The target was UPF0102 protein SAMN05518846_102104 from Bacillales: MSQQRRALGQAGEQAAEIFLRQKGYKILGRNVRTRRGEIDLIASIGETLVFVEVRTRSSGRHGTAAESITWRKQQKLRELAMDYLQSSAGFVPAFRFDVIAIQGQGMSGIDMEASIEHIEHAF

The starting antibody Fv, numbered sequentially along each chain, was: VH: EVQLLESGGGLVQPGGSLRLSCAASGFTFSDNAMSWVRQAPGKGLEWVSSISRNGDSTYYADSVKGRFTISRDNSKNTLYLQMNSLRAEDTAVYYCARLPYYYNGYYTYKPVWGQGTTVTVSS VL: QAVLTQPASLSASPGASASLTCTLRSGINVGNYSIYWYQQKPGSPPQYLLRYKSDSDKQQGSGVPSRFSGSKDASANAGILLISGLQSEDEADYYCMIYDDRGAVFGGGTKLTVL

Predicted complex (target, then binder):
Amino acid sequence: MSQQRRALGQAGEQAAEIFLRQKGYKILGRNVRTRRGEIDLIASIGETLVFVEVRTRSSGRHGTAAESITWRKQQKLRELAMDYLQSSAGFVPAFRFDVIAIQGQGMSGIDMEASIEHIEHAF
Amino acid sequence: EVQLLESGGGLVQPGGSLRLSCAASGFTFSDNAMSWVRQAPGKGLEWVSSISRNGDSTYYADSVKGRFTISRDNSKNTLYLQMNSLRAEDTAVYYCARLPYYYNGYYTYKPVWGQGTTVTVSS
Amino acid sequence: QAVLTQPASLSASPGASASLTCTLRSGINVGNYSIYWYQQKPGSPPQYLLRYKSDSDKQQGSGVPSRFSGSKDASANAGILLISGLQSEDEADYYCMIYDDRGAVFGGGTKLTVL
Repeated sequence: MSQQRRALGQAGEQAAEIFLRQKGYKILGRNVRTRRGEIDLIASIGETLVFVEVRTRSSGRHGTAAESITWRKQQKLRELAMDYLQSSAGFVPAFRFDVIAIQGQGMSGIDMEASIEHIEHAF
Repeated sequence: EVQLLESGGGLVQPGGSLRLSCAASGFTFSDNAMSWVRQAPGKGLEWVSSISRNGDSTYYADSVKGRFTISRDNSKNTLYLQMNSLRAEDTAVYYCARLPYYYNGYYTYKPVWGQGTTVTVSS
Repeated sequence: QAVLTQPASLSASPGASASLTCTLRSGINVGNYSIYWYQQKPGSPPQYLLRYKSDSDKQQGSGVPSRFSGSKDASANAGILLISGLQSEDEADYYCMIYDDRGAVFGGGTKLTVL
């Protein structure tokens, strides 16, 4: 991956965390490892555990970061969530999958407040 | 018949210790998160502790953290509560419980409570 | 401030309805929680009644009469247990409960008297 793409992804994840905290979510982890892979973000709101996929782009002129997640990616995320839930399920009465789509204006110092879309129950 | 049967209660002096046991029958114990809930005389219900089905995750009310330890032996279908450094305010009926919850929109377990075991902490 | 607040007592006549409230503290939103309700009679363990999150996401406890139902008042930040057609056997203590990421929390309970 290019250095620019990694920097954009990291800035996007930071912005997503701040955005979610301002909406009353608790951030439980970043790049959370399970038996079969990693989950970008895990958050909670009320009784609900939220598995979050963060999508970022450096410019909005070539499409949006809100593009749908492929079927294969959806199935992979469901598998990773099940791995996580098997070890922690004692207090997780509900869960869902969200997408946070971010269209940034640059590689660092991105103004994430101007371009954040939160898709609840994305899949 | 789903049943939970507590034992190990009694009279103890402040600073003392007790170990409560809960024998489970009529369901697959190892598939279920389990809890302890207590009720002081004339008072309401207070959640004490919970443990995940495999025992990897444990949760405690602030009032008992550092003094109480929840554990389970899935081969014996038994839940435990080790209570150390007991105080007068720990005097209560202690219930073993499988609290209701749902998983991904499905209710997977019927709730059940034991009859309780009485712990009295006094000089 | 307590996480869940219930009035200590409530009285209602046989055949009437009782509305028992469970108010969440400021800083958390009732819309994000399932409200679990329990009935407890003297000398007995609690009995699960129902769970209410929304009209499309609720569950009646096994054997619990349909005259017990749940709802919410979002403006009051509260869960509500409605008991219609009150009977003398409905006289009991009633507790609400929620889960959060740290465990379970019970309300202080409401003593319902049926006069």

Every structure and binding outcome described here came from a prediction, not a measurement.

The first variant changed light-chain Y to A at position 33, and computed binding went down sharply from the starting design, which served as the reference. This CDR-L1 tyrosine had rested against target G46, and with alanine the complex could not be modelled reliably. Glycine leaves its backbone exposed, so a broad ring may have covered it in a way that a methyl group could not.

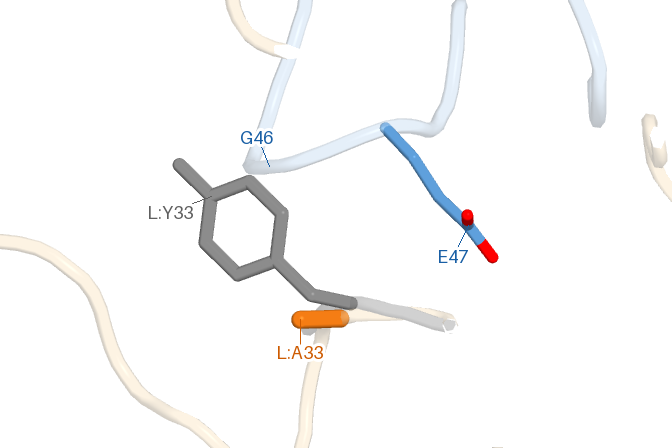
Light-chain Y to A at position 33, laid onto the earlier pose, with the old side chain gray, the new one orange and target G46 and E47 blue. The close-ups each come from a single predicted structure, whose polar contacts are dashed; the text follows the consensus of the predictions, so the two can differ.

Light-chain Y to H at position 33 gave a predicted loss. Again no dependable pose emerged to show what became of the contact with target G46. The loss was smaller than with alanine, suggesting that a small, polar ring replaced tyrosine only in part.

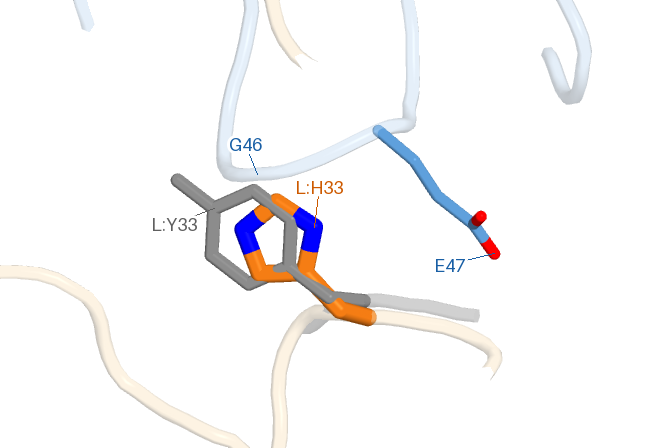
Light-chain Y to H at position 33, beside target G46 and E47.

Heavy-chain P to Y at position 100 was computed to be favorable, and this variant became the reference. The CDR-H3 proline had made no consistent contact, whereas tyrosine lay against target P93, a common pairing of aromatic and proline rings. That contact, or the freer backbone, apparently outweighed the loss of packing between heavy-chain Y103 and N104 and target F95.

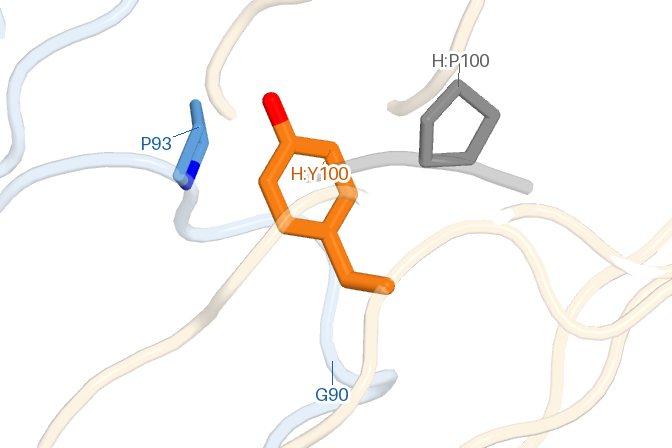
Heavy-chain P to Y at position 100 near target G90 and P93, with the old binder laid onto the new pose.

Pairing heavy-chain S to Q at position 50 with light-chain Y to W at position 33 left computed binding about level, and the reference stood. Glutamine gave up the CDR-H2 serine's contact with target F91, while tryptophan covered target E47 as well as G46. The salt bridge from light-chain D101 to target K26 also disappeared. A larger aromatic seemed acceptable at position 33, although opposing effects could have cancelled.

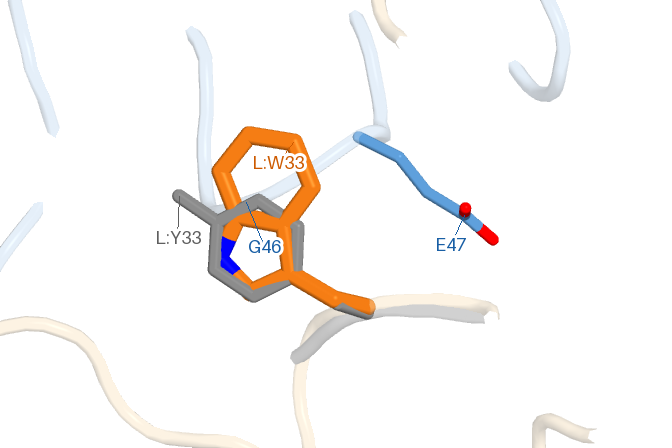
Light-chain Y to W at position 33, with target G46 and E47.

The next variant combined heavy-chain S to Y at position 50, D to H at position 56 and Y to I at position 107, and the predicted effect was negative. Y50 met target G90 as well as F91, and H56 grazed target Q86 instead of S87. In CDR-H3, I107 settled against target P93, A94 and F95, where tyrosine had only brushed L85. Meanwhile heavy-chain S57 lost its hydrogen bond to the target S87 backbone, and light-chain K53 its packing on target E47. The added packing did not explain the loss, and no single mutation could be blamed.

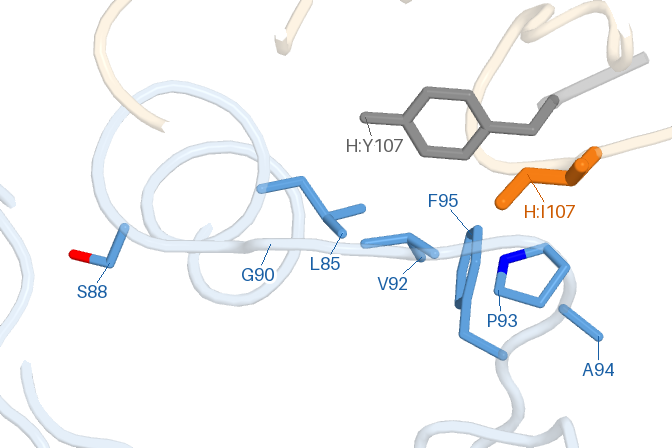
Heavy-chain Y to I at position 107, among target L85, P93, A94 and F95.

Heavy-chain Y to L at position 102 and Y to I at position 107, with light-chain G to N at position 103, produced a predicted gain, and all three were carried forward. Neither residue at heavy-chain 102 held a lasting contact, and light-chain 103 stayed at the fringe of target F91. I107, however, packed against target V92, P93 and F95, a nonpolar patch suited to a branched aliphatic side chain. Heavy-chain Y59 also reached target G90, whose backbone now hydrogen-bonded to heavy-chain Y100. Isoleucine was a plausible contributor, but its effect was not isolated.

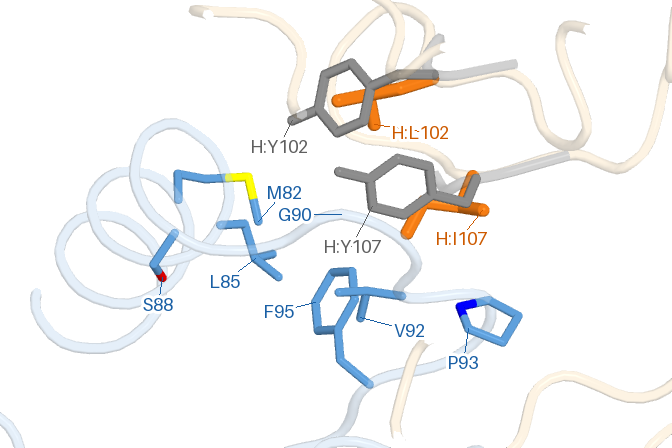
Heavy-chain Y to I at position 107 and Y to L at position 102, with target M82, L85, V92, P93 and F95.

With heavy-chain Y to V at position 106 and light-chain N to L at position 32, computed binding went up, making this the new reference. Position 106 had no stable contact before or after. L32 kept the asparagine's main-chain hydrogen bond with target E47 and added packing on target I45 and G46, so it probably supplied useful hydrophobic surface. The heavy chain adjusted too, with S52 and Y59 meeting target A89 and L102 meeting target L85, while I107 left target P93. The gain could only be assigned to the pair.

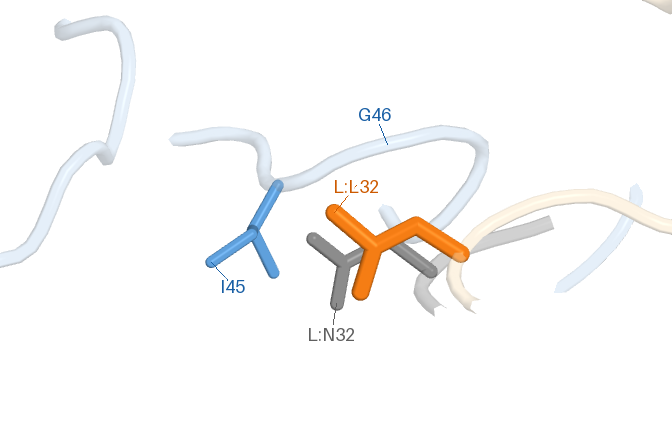
Light-chain N to L at position 32, beside target I45 and G46.

Heavy-chain Y to H at position 100 together with light-chain Y to R at position 33 was computed to be unfavorable. Histidine stayed against target F91 but lacked the tyrosine's hydrogen bond to the G90 backbone. Arginine retained target G46 but no longer packed on E47, and it formed no salt bridge there despite its charge. Neighboring light-chain L32 also lost its main-chain bond to target E47, hinting that the ring at position 33 had helped seat this loop.

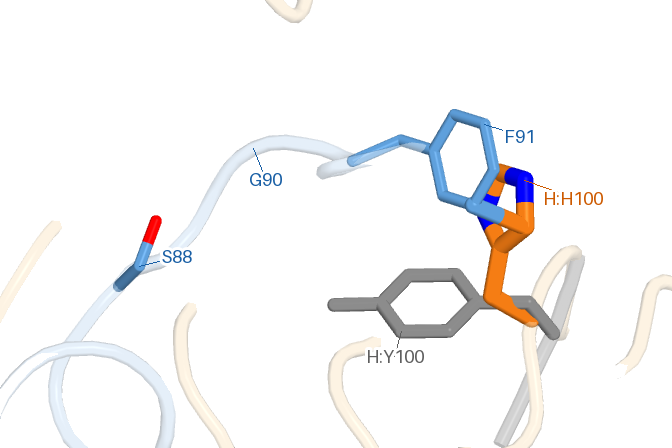
Heavy-chain Y to H at position 100, with target S88, G90 and F91.

A variant carrying heavy-chain S to Y at position 50, plus light-chain K to F at position 53 and R to N at position 102, showed a predicted loss. Y50 exchanged the serine's contact with target A89 for packing on G90 and F91 and a hydrogen bond to the G90 backbone. F53, in CDR-L2, still touched target E47 but could not replace the lysine's salt bridge. In CDR-L3, arginine had hydrogen-bonded to target S88 and the F91 backbone while lying along G90 to V92, whereas asparagine kept only the G90 contact. The lost charge and reach were plausible causes, though the tyrosine could also have contributed.

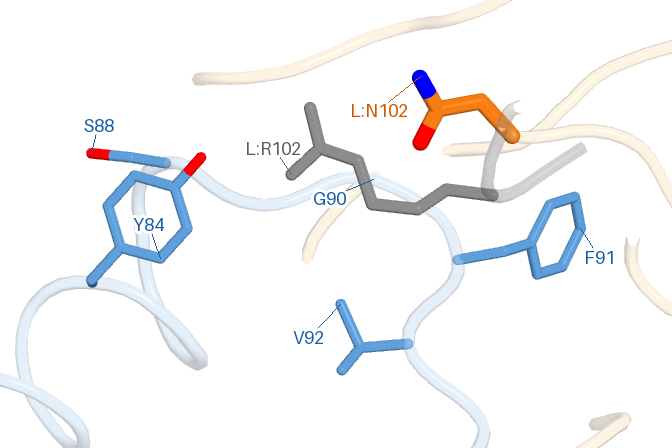
Light-chain R to N at position 102, near target S88, G90, F91 and V92.

Heavy-chain Y to L at position 59 made little difference to computed binding and was not kept. Leucine preserved this CDR-H2 position's contact with target A89 and gave up G90, which suggested that the ring's extra coverage mattered little.

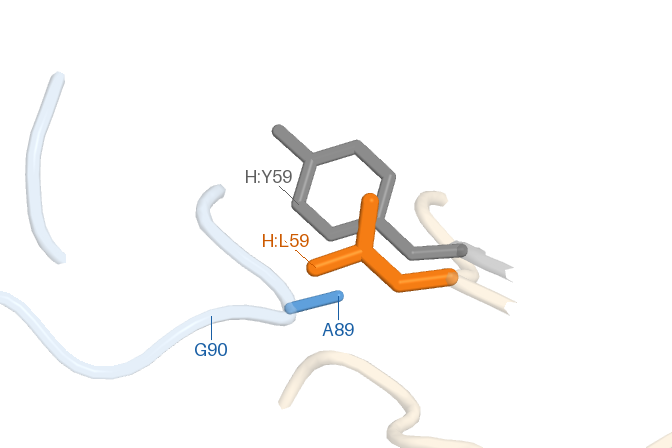
Heavy-chain Y to L at position 59, beside target A89 and G90.

For heavy-chain I to T at position 107, the predicted effect was strongly negative. Isoleucine had packed against target F91 and F95, whereas threonine held no persistent contact, and the pose shifted. Heavy-chain Y100 lost its hydrogen bond to target G90, and heavy-chain S52 and Y59 left target A89, although new contacts formed elsewhere. Threonine is also beta-branched but smaller and polar, so this lone mutation pointed to hydrophobic bulk here as an anchor.

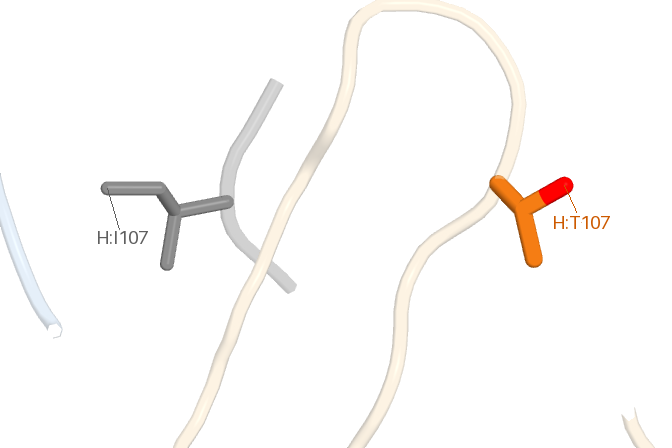
Heavy-chain I to T at position 107, with the old binder laid onto the new pose and no target residue near enough to draw.

Heavy-chain N to T at position 54 was computed to be roughly neutral, leaving the reference in place. Neither side chain engaged the target consistently from this CDR-H2 site. Heavy-chain L102 lost its contact with target L85, and light-chain R102 its hydrogen bond to target S88, apparently at little cost.

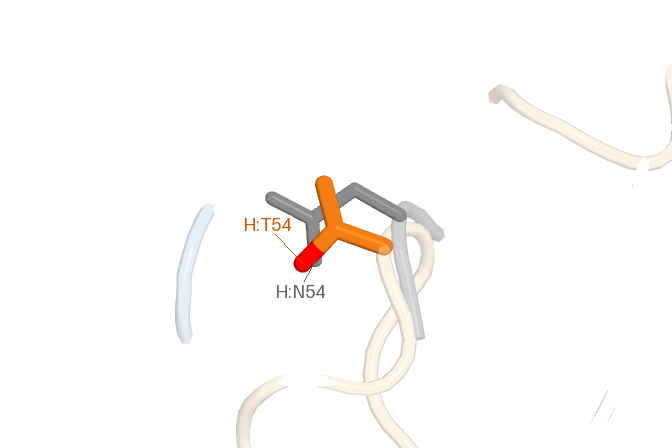
Heavy-chain N to T at position 54, with no target residue within drawing range.

After heavy-chain S to F at position 57 and Y to V at position 100, computed binding went down. Phenylalanine packed on target S87 and S88, where serine had made only glancing contact, but valine lost both the hydrogen bond to target G90 and the packing on F91. The pose moved, and heavy-chain I107 slipped from target F91 toward P93. Either the missing ring at 100 or the added bulk at 57 could have driven this.

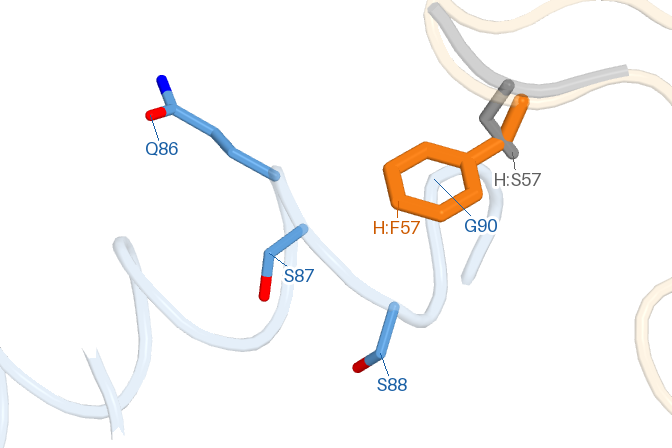
Heavy-chain S to F at position 57 near target Q86, S87, S88 and G90, with the old binder laid onto the new pose.

Light-chain L to N at position 32 and Y to H at position 33 together brought a predicted loss. The restored asparagine kept the main-chain bond to target E47 but shed the packing on I45 and G46, and histidine covered target G46 without E47. Light-chain R102 also came away from target G90 and V92. Thinner coverage of the target loop by CDR-L1 was a likely cause, consistent with the earlier variants at both positions.

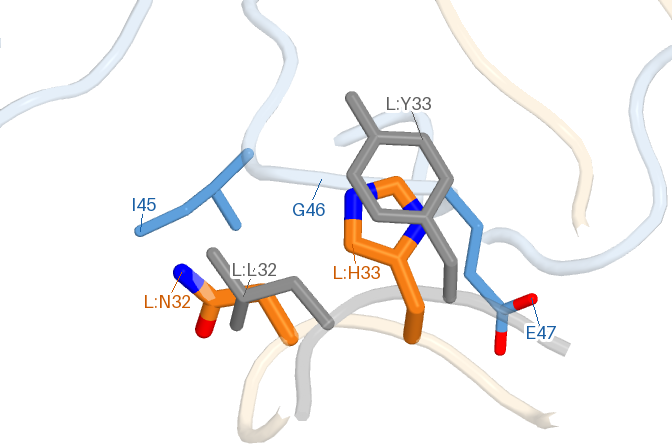
Light-chain L to N at position 32 and Y to H at position 33, with target I45, G46 and E47.

Changing heavy-chain Y to A at position 100 and I to L at position 107 was computed to be unfavorable. Alanine still touched target F91 but lost the hydrogen bond to G90, and leucine sat on target P93 instead of F91 and F95 as the binder repositioned. Shape may therefore have mattered at 107 as well as hydrophobicity, although the loss of tyrosine could equally have been responsible.

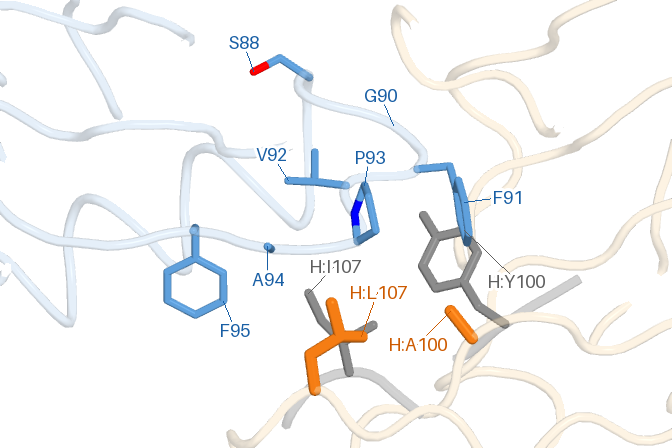
Heavy-chain I to L at position 107 and Y to A at position 100, among target G90, F91, P93 and F95.

On its own, heavy-chain Y to H at position 100 left computed binding essentially unchanged and was not adopted. Histidine kept the packing on target F91 without the hydrogen bond to G90, so a ring seemed to matter more than that bond. By inference, the earlier loss with this mutation came from light-chain R33 or from the combination.

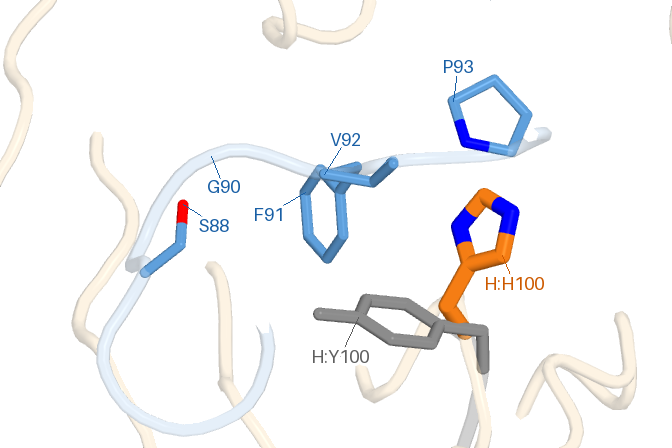
Heavy-chain Y to H at position 100, near target G90, F91, V92 and P93.

The best design was the seventh variant, which carried heavy-chain Y100, L102, V106 and I107 and light-chain L32 and N103. It showed a large predicted gain over the start, with an interface modelled at moderate confidence. Its sequence was: VH: EVQLLESGGGLVQPGGSLRLSCAASGFTFSDNAMSWVRQAPGKGLEWVSSISRNGDSTYYADSVKGRFTISRDNSKNTLYLQMNSLRAEDTAVYYCARLYYLYNGVITYKPVWGQGTTVTVSS VL: QAVLTQPASLSASPGASASLTCTLRSGINVGLYSIYWYQQKPGSPPQYLLRYKSDSDKQQGSGVPSRFSGSKDASANAGILLISGLQSEDEADYYCMIYDDRNAVFGGGTKLTVL

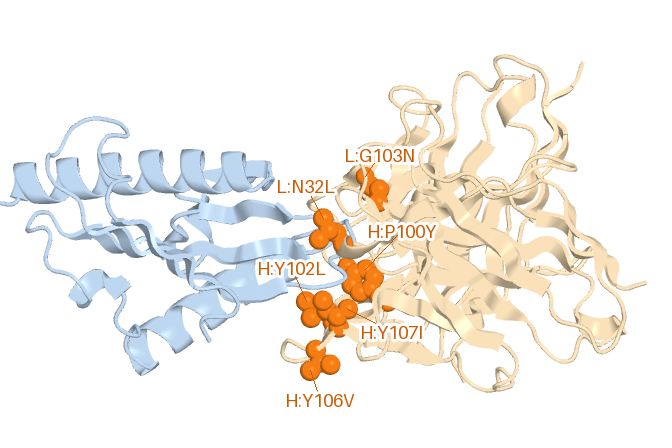
The whole final complex, with the target pale blue, the binder pale orange and side chains that differ from the start as orange spheres.

Overall, the predictions favored a binder that held two target loops. Around target F91 and nearby F95, they favored hydrophobic isoleucine at heavy-chain 107 and a ring, tyrosine or histidine, at heavy-chain 100, supported by heavy-chain Y109 and light-chain Y99. Along target I45 to E47, they favored a large aromatic at light-chain 33 and probably leucine at light-chain 32. The evidence for lysine at light-chain 53, opposite target E47, and a long arginine at light-chain 102, along target G90 to V92, came only from combined mutations.

Heavy-chain 54 and 59 tolerated the substitutions tried. The clearest things to avoid were a small or polar replacement at light-chain 33 and threonine at heavy-chain 107. With less certainty, the predictions also went against small aliphatic residues at heavy-chain 100 and bulky aromatics at heavy-chain 50 or 57, even where those aromatics added contacts.